Mutating a minibinder against ATP phosphoribosyltransferase

Target, ATP phosphoribosyltransferase from Bacillota (possibly one domain of it): MQPVTIALAKGRPAKQTIKLLQAAGLTFEELDATSRKLVFYNEDRTARVIFLKGMDVPIYVEKGAADIGIVGKDNIIESQAEVYELLDLGIGKCKFSIAAKQGVTLSSDNEITIATKYPIVAKRYFSKRNQSIDVVKLNGSVELAPLIGLADYIVDIVETGNTLRENGLEILEDIETISTKAIVNKASFATRSAEIQSIINRLSTVVG

Starting minibinder, 66 residues: ESKYEKMLKGAKVHKDFLKNFIAFLKKYGNGEGSKEQLKLAKSELKEVEKDVKKYEKLVEKEKAAQ

Here is the predicted structure of the unmutated complex.
């Protein structure tokens, strides 16, 4: 009766995600990665899409603004949102890496400083190593931090490494491989199981 | 169910979603991105409220002609 609400993350994987939805028979009128509209319905109005910033998708799913979210694993980890992760879409592949100026080695000291957009990801990784860190949270231009002396190391998402090299940085260590996931609100999973599973199954047939 | 009855149902569903989403953004929204979304949602709500009134009239005319 009510459409299933799907939250899509804006950003680099959005175009591929829209194509996967189309391949799964979920076509939303006027939906493209550049649209300024908020809400998009499919033809039979069984589903609707809302565009959110990637950082917001997991929280909006957890709190029930959306039943399903399609978002990078980076945002799922960083949000700590309580959701079910049901499907790996296998798109938007990248990795979290530790980087620094060329020639720098990763110290095992407990006083190293990490600049990052993702303090939870960084703290989680170094906690596994029994290493406390100081975090400088930045919303952008993370690659500048080592160059201006704000931090010796960064934790960031890396695809090719070209931006790092252009700034005189190199990868020291890889933390985790990231891809786009389908996540589900826990209450919706219990009360709307058939509708949600239908959408997840259709997506799973096209992700390969 | 007629064409206009389907459109009216769809408009009401969209209106209810926008009202709930606006309430959600007011409660949980934080920062510039949620401010932009709130502005868009309010604008879309005004448009769908006009659509509801329009389709209610069309359904009314349709029933009177039967």
């Amino acid at each position: 009766m009510q459409p299933v609400t799907i939250a899509l993350a804006k950003g680099r994987p959005a175009k591929q995600t829209i194509k996967l939805l189309q391949a799964a028979g979920l076509t939303f009128e006027e939906l493209d990665a550049t649209s300024r509209k908020l809400v998009f319905y499919n033809e039979d109005r069984t589903a609707r899409v809302i565009f959110l910033k990637g950082m917001d998708v997991p929280i909006y799913v957890e709190k029930g603004a959306a039943d399903i979210g399609i978002v990078g694993k980076d945002n799922i980890i960083e949000s700590q949102a309580e959701v079910y992760e049901l499907l790996d879409l296998g798109i938007g592949k990248c990795k979290f890496s530790i980087a620094a100026k060329q020639g720098v080695t990763l110290s095992s000291d407990n006083e190293i400083t990490i600049a990052t957009k993702y303090p939870i990801v960084a703290k989680r990784y170094f906690s596994k190593r029994n290493q406390s860190i100081d975090v400088v949270k930045l919303n952008g231009s993370v690659e500048l931090a080592p160059l201006i002396g704000l931090a010796d190391y960064i934790v960031d998402i890396v695809e090719t490494g070209n931006t790092l090299r252009e700034n005189g940085l190199e990868i020291l260590e890889d933390i985790e491989t990231i891809s786009t996931k389908a996540i589900v609100n826990k209450a919706s999973f219990a009360t709307r199981s058939a509708e949600i599973q239908s959408i997840i199954n259709r997506l799973s047939t096209v992700v390969g | 169910e007629s064409k206009y009855e389907k459109m009216l149902k769809g408009a009401k569903v969209h209106k209810d979603f926008l009202k709930n989403f606006i309430a959600f953004l007011k409660k949980y929204g934080n920062g510039e991105g949620s401010k932009e979304q709130l502005k868009l949602a309010k604008s879309e709500l005004k448009e769908v409220e006009k659509d509801v009134k329009k389709y209610e009239k069309l359904v009314e005319k349709e029933k009177a002609a039967q």

The site on the target combined strand residues V39, Y41, R48, I50 and L52, helix residues Y60 and K63, and loop residues including P3, L38, R45 and A65. The binder's first helix presented V13, H14, F17, F21, F24 and L25 to this surface. Y28 followed in a loop, and the second helix supplied hydrogen bonds from Q37 and E44. All structures and binding effects here were computed, and experiments might show something different. Each variant was compared with the template, meaning the best design up to that point.

The variant V13L/G33Y/L40Y was predicted to bind far more weakly than the starting template. Binder V13 had rested on target P3, while binder G33, in the loop, and L40, in the second helix, had only grazed target K53 and R36, respectively. The variant could not be placed reliably on the target. The larger side chains may have crowded the interface, but no single mutation could be blamed.

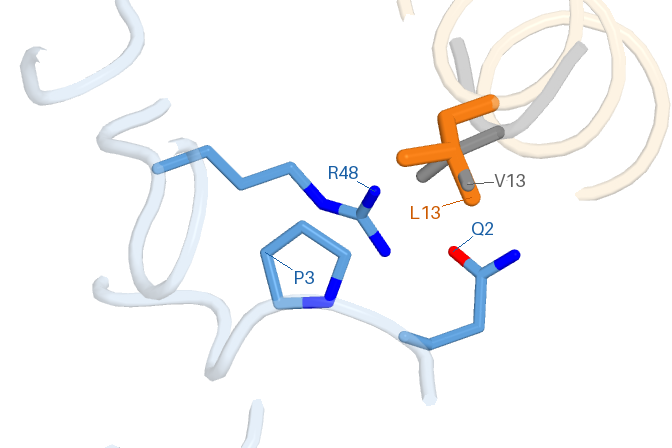
Binder mutation V13L near target Q2, P3 and R48, with the old side chain in gray, the new one in orange and target residues in blue. In every panel, a dashed line is a polar contact in that particular model; the description keeps to bonds found in a majority of the models.

G10L/F17W/L18Y, all in the first helix, had a strongly negative predicted effect. Binder F17 had lain against target V39, R48 and I50, whereas binder G10 and L18 had scarcely reached the target. No dependable binding geometry emerged. Tryptophan may have been too bulky for the space phenylalanine filled, although the other mutations also added volume.

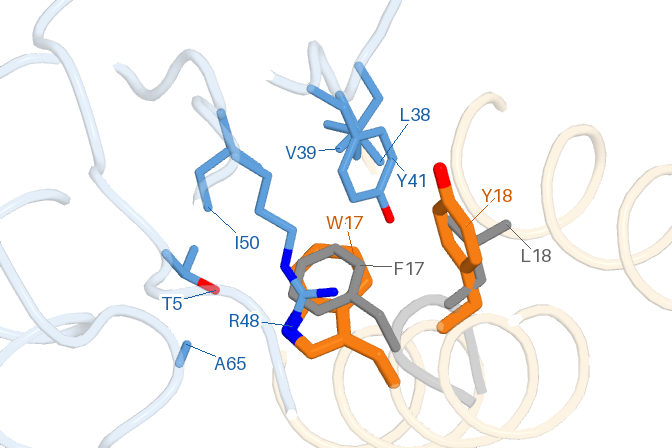
Binder mutations F17W and L18Y with target T5, L38, V39, Y41, R48, I50 and A65.

G10Q/F21Q/L40E was expected to reduce affinity greatly, and its position on the target was uncertain. Binder G10 and L40 had been marginal contacts, but F21 had nestled among target L38, I50 and Y60. Putting a polar amide against that hydrophobic patch was a plausible cause.

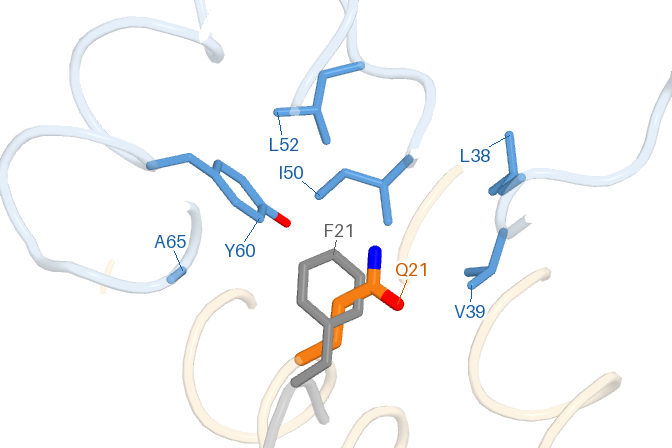
Binder mutation F21Q with target L38, V39, I50, L52, Y60 and A65.

Q37L was predicted to bind more tightly and became the template. In the second helix, the glutamine had hydrogen bonded to target Y60 and the backbone of target F51. Leucine instead packed against target L52 and Y60, and binder E44 gained packing against target L38. This part of the site apparently suited a nonpolar side chain, perhaps because the glutamine's hydrogen bonds did little to repay the cost of shedding water.

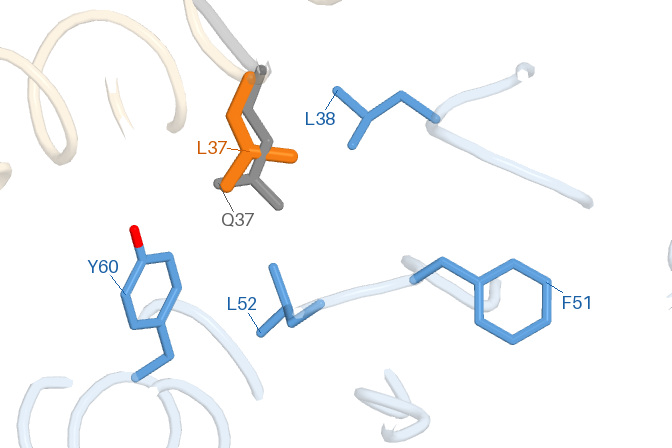
Binder mutation Q37L with target L38, F51, L52 and Y60.

E32D left predicted binding about the same and was not kept. Neither acidic side chain at this loop position made a lasting contact with the target. Binder L37 lost its packing against target L52, without evident cost.

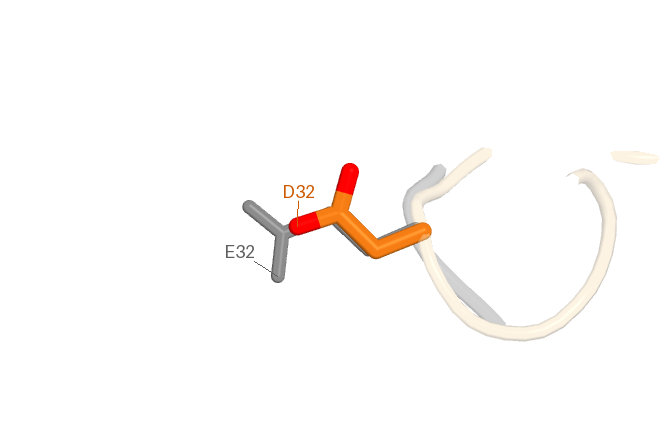
Binder mutation E32D, with no target residue near enough to draw.

The predicted effect of H14D was neutral, so the template retained histidine. Binder H14 had packed against target V39 and Y41 and hydrogen bonded to Y41. Aspartate gave up the V39 contact, preserved both interactions with Y41 and formed a salt bridge with target R45. Binder E44 also gained a hydrogen bond to the backbone of target V39. The gains and losses seemed to cancel.

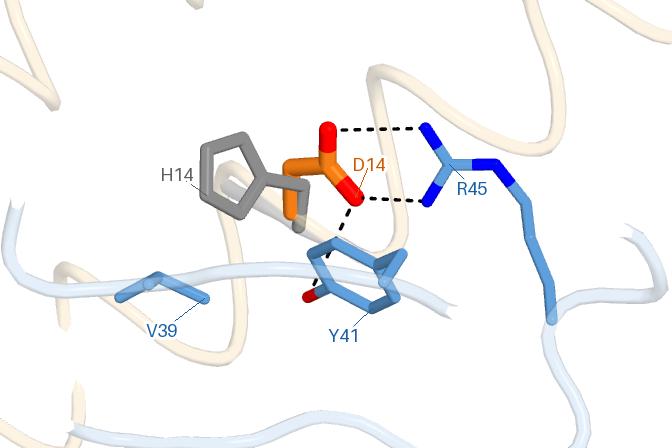
Binder mutation H14D with target V39, Y41 and R45.

F24D/Y28P/L37K was far inferior by the score and yielded no trustworthy complex. Binder F24 had covered target Y60, K63 and A65, binder Y28 had leaned on target K63, and binder L37 had met target L52 and Y60. Charged groups probably disrupted this largely nonpolar packing, and proline may have reshaped the loop.

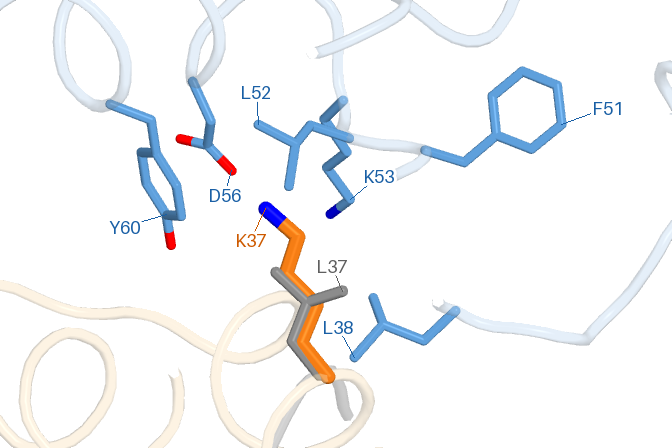
Binder mutation L37K, overlaid on the template's pose, with target L38, F51, L52, K53, D56 and Y60.

H14I was predicted to bind much more weakly. Isoleucine still touched target Y41 but lost the hydrogen bond to it, along with the packing against target V39. Aspartate had also lost V39 with no net penalty, so the comparison suggested that binder position 14 needed a polar group able to engage Y41 or its surroundings.

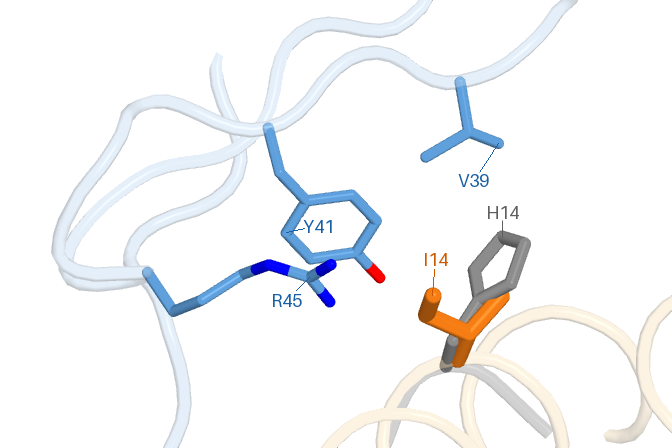
Binder mutation H14I with target V39, Y41 and R45.

G10Q/F24I/Y28D was expected to enhance affinity and was carried forward, with Q37L, as the template. Binder Q10 packed against target R45, where glycine had made a backbone hydrogen bond. Binder I24 maintained the contacts with target Y60, K63 and A65. Binder D28 stayed against target K63 and added a hydrogen bond to target Y60, while binder L37 lost its contact with that tyrosine. The new hydrogen bond and an acidic group near lysine may have helped, but the mutations were not tested singly. G10Q had also appeared in G10Q/F21Q/L40E, a reminder that a poor combination need not condemn each member.

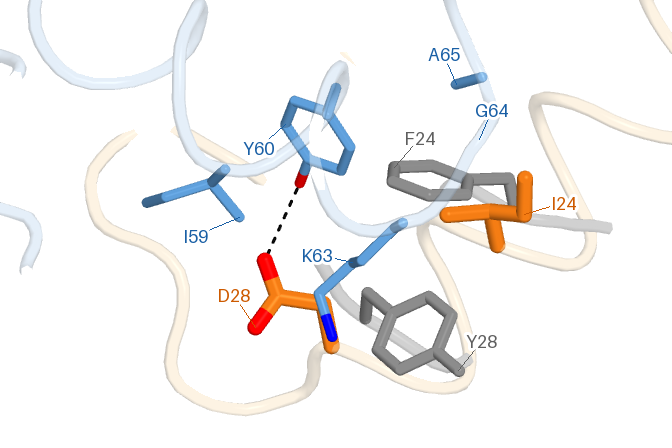
Binder mutations F24I and Y28D with target I59, Y60, K63, G64 and A65.

Q10G/H14D/I24F had a negative predicted effect and was set aside. Binder G10 hardly reached target R45, D14 held on to target Y41, and F24 met the same residues as isoleucine had. Binder L37 regained target Y60, but binder D28 lost its hydrogen bond there. Since H14D had been neutral earlier, Q10, I24 or both probably contributed to the template's advantage, with I24 perhaps leaving room for D28 to reach the tyrosine.

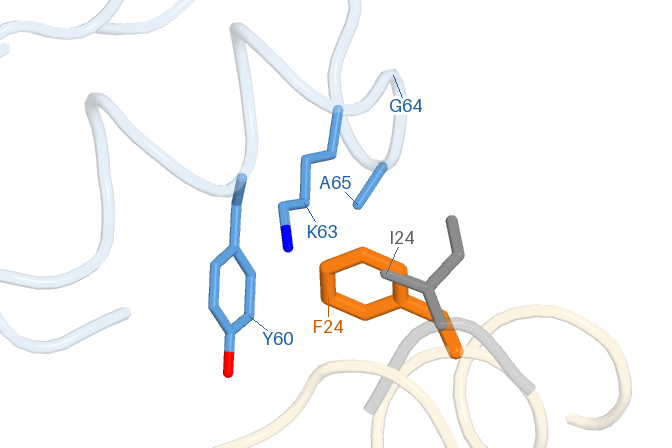
Binder mutation I24F with target Y60, K63, G64 and A65.

V13I was level with the template by the score and was not adopted. Both side chains rested on target P3, so the extra carbon appeared to find nothing new to engage.

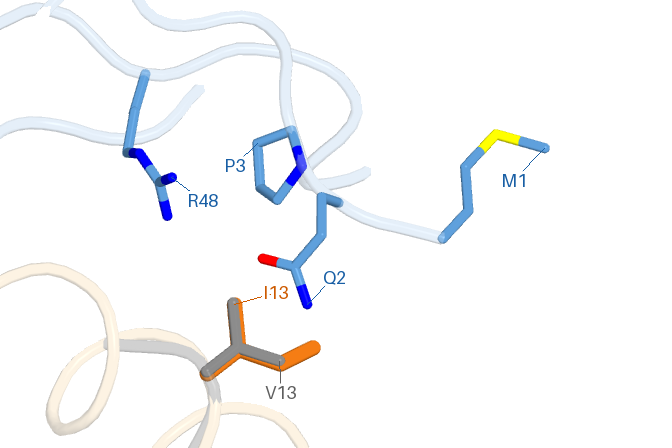
Binder mutation V13I with target M1, Q2, P3 and R48.

L18W/D28I/L37A was expected to reduce affinity sharply, and no reliable arrangement of the complex was found. Binder L18 had only brushed target L38 and V39, and tryptophan may not have fitted there. Isoleucine could not reproduce the side-chain hydrogen bonding of binder D28 at target Y60, and alanine was probably too short to replace binder L37 against target L38 and L52.

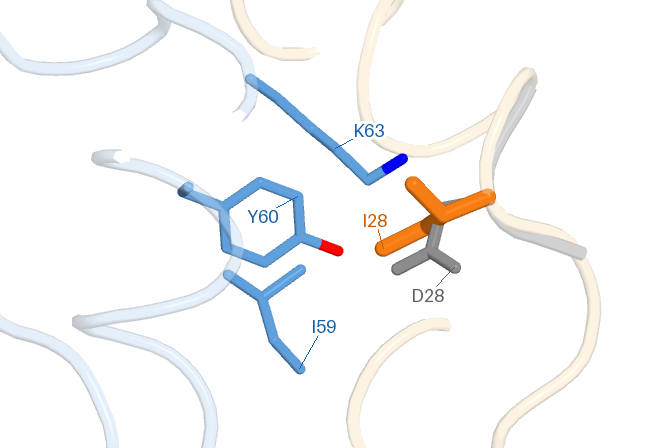
Binder mutation D28I, overlaid on the template's pose, with target I59, Y60 and K63.

V13I/F21I/L37P was far inferior by the score, with no convincing placement on the target. V13I alone had been neutral, which pointed to the other mutations. Isoleucine likely could not span target L38, I50, Y60 and A65 as the ring of binder F21 had. Proline removed the leucine facing target L38 and L52 and may have distorted the second helix.

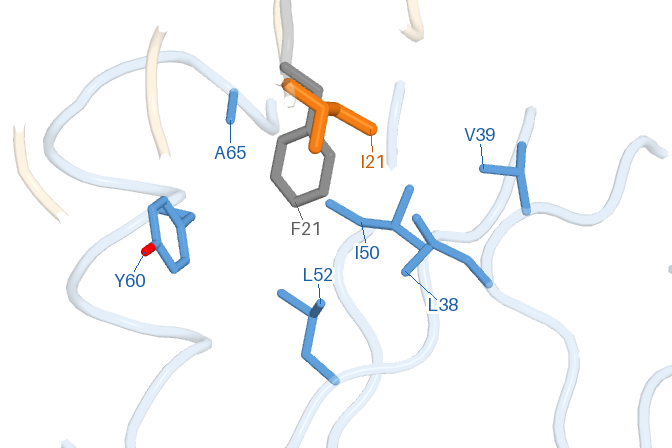
Binder mutation F21I, overlaid on the template's pose, with target L38, V39, I50, L52, Y60 and A65.

K63R, at the binder's own K63, made essentially no predicted difference and was not retained. This position near the end of the second helix had no persistent contact with the target as either lysine or arginine.

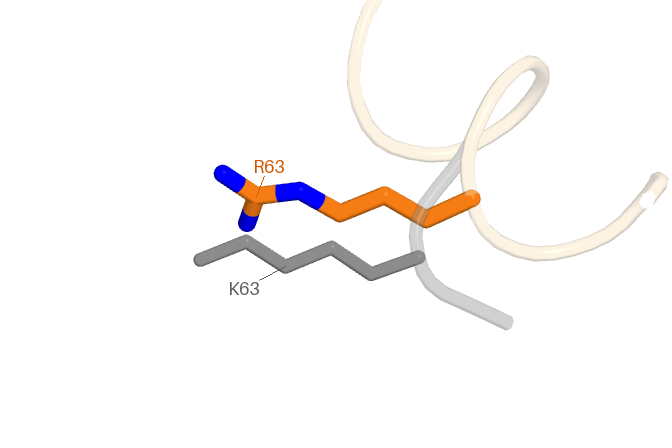
Binder mutation K63R, with no target residue near enough to draw.

For L40V/A41R/E44F, the predicted effect was large and negative. All three second-helix positions had faced target L38: binder L40 packed against it, A41 lightly touched it, and E44 both packed against it and hydrogen bonded to its backbone. The variant's binding mode was unresolved. Phenylalanine's inability to make that bond, valine's shorter reach and arginine's bulk could each have contributed.

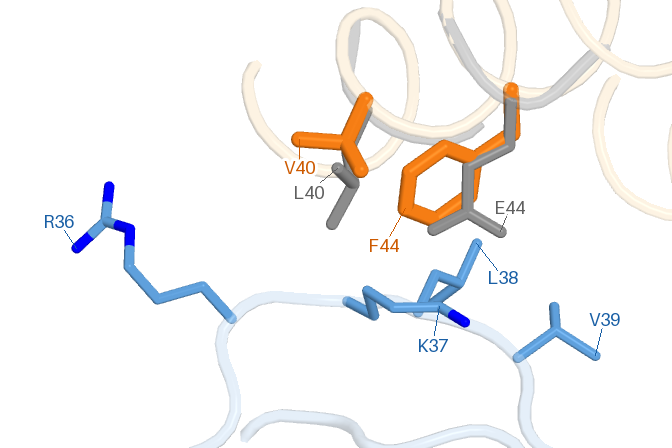
Binder mutations E44F and L40V, overlaid on the template's pose, with target R36, K37, L38 and V39.

The best design overall carried G10Q/F24I/Y28D/Q37L. It had a confidently modelled interface and was predicted to bind far more tightly than the starting minibinder.

Final sequence: ESKYEKMLKQAKVHKDFLKNFIAILKKDGNGEGSKELLKLAKSELKEVEKDVKKYEKLVEKEKAAQ

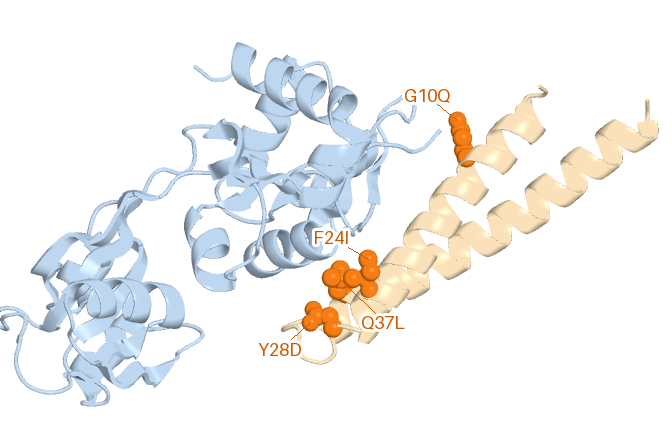
The final complex, with the target in pale blue, the binder in pale orange and side chains that differ from the start as orange spheres.

Against this target, the predictions favored a hydrophobic center. Binder F17 lay on target T5, V39, R48 and I50, and binder F21 on target L38, I50, Y60 and A65. Binder I24 and L25 met target Y60, while binder L37 and L40 covered target L38, with L37 also reaching target L52. Leucine at 37 was the only gain traced to a single mutation.

Around that center, the predictions favored polar side chains: histidine or aspartate at binder position 14 for target Y41 and, on evidence from combined mutations only, binder Q10 beside target R45, D28 bonding to target Y60, and E44 bonding to the backbone of target L38. Conservative changes at binder positions 13, 32 and 63 offered no predicted benefit. The changes to avoid were nonpolar isoleucine at 14 and combinations that replaced F21, enlarged residues 17 or 18, put lysine, alanine or proline at 37, or disturbed the binder residues facing target L38.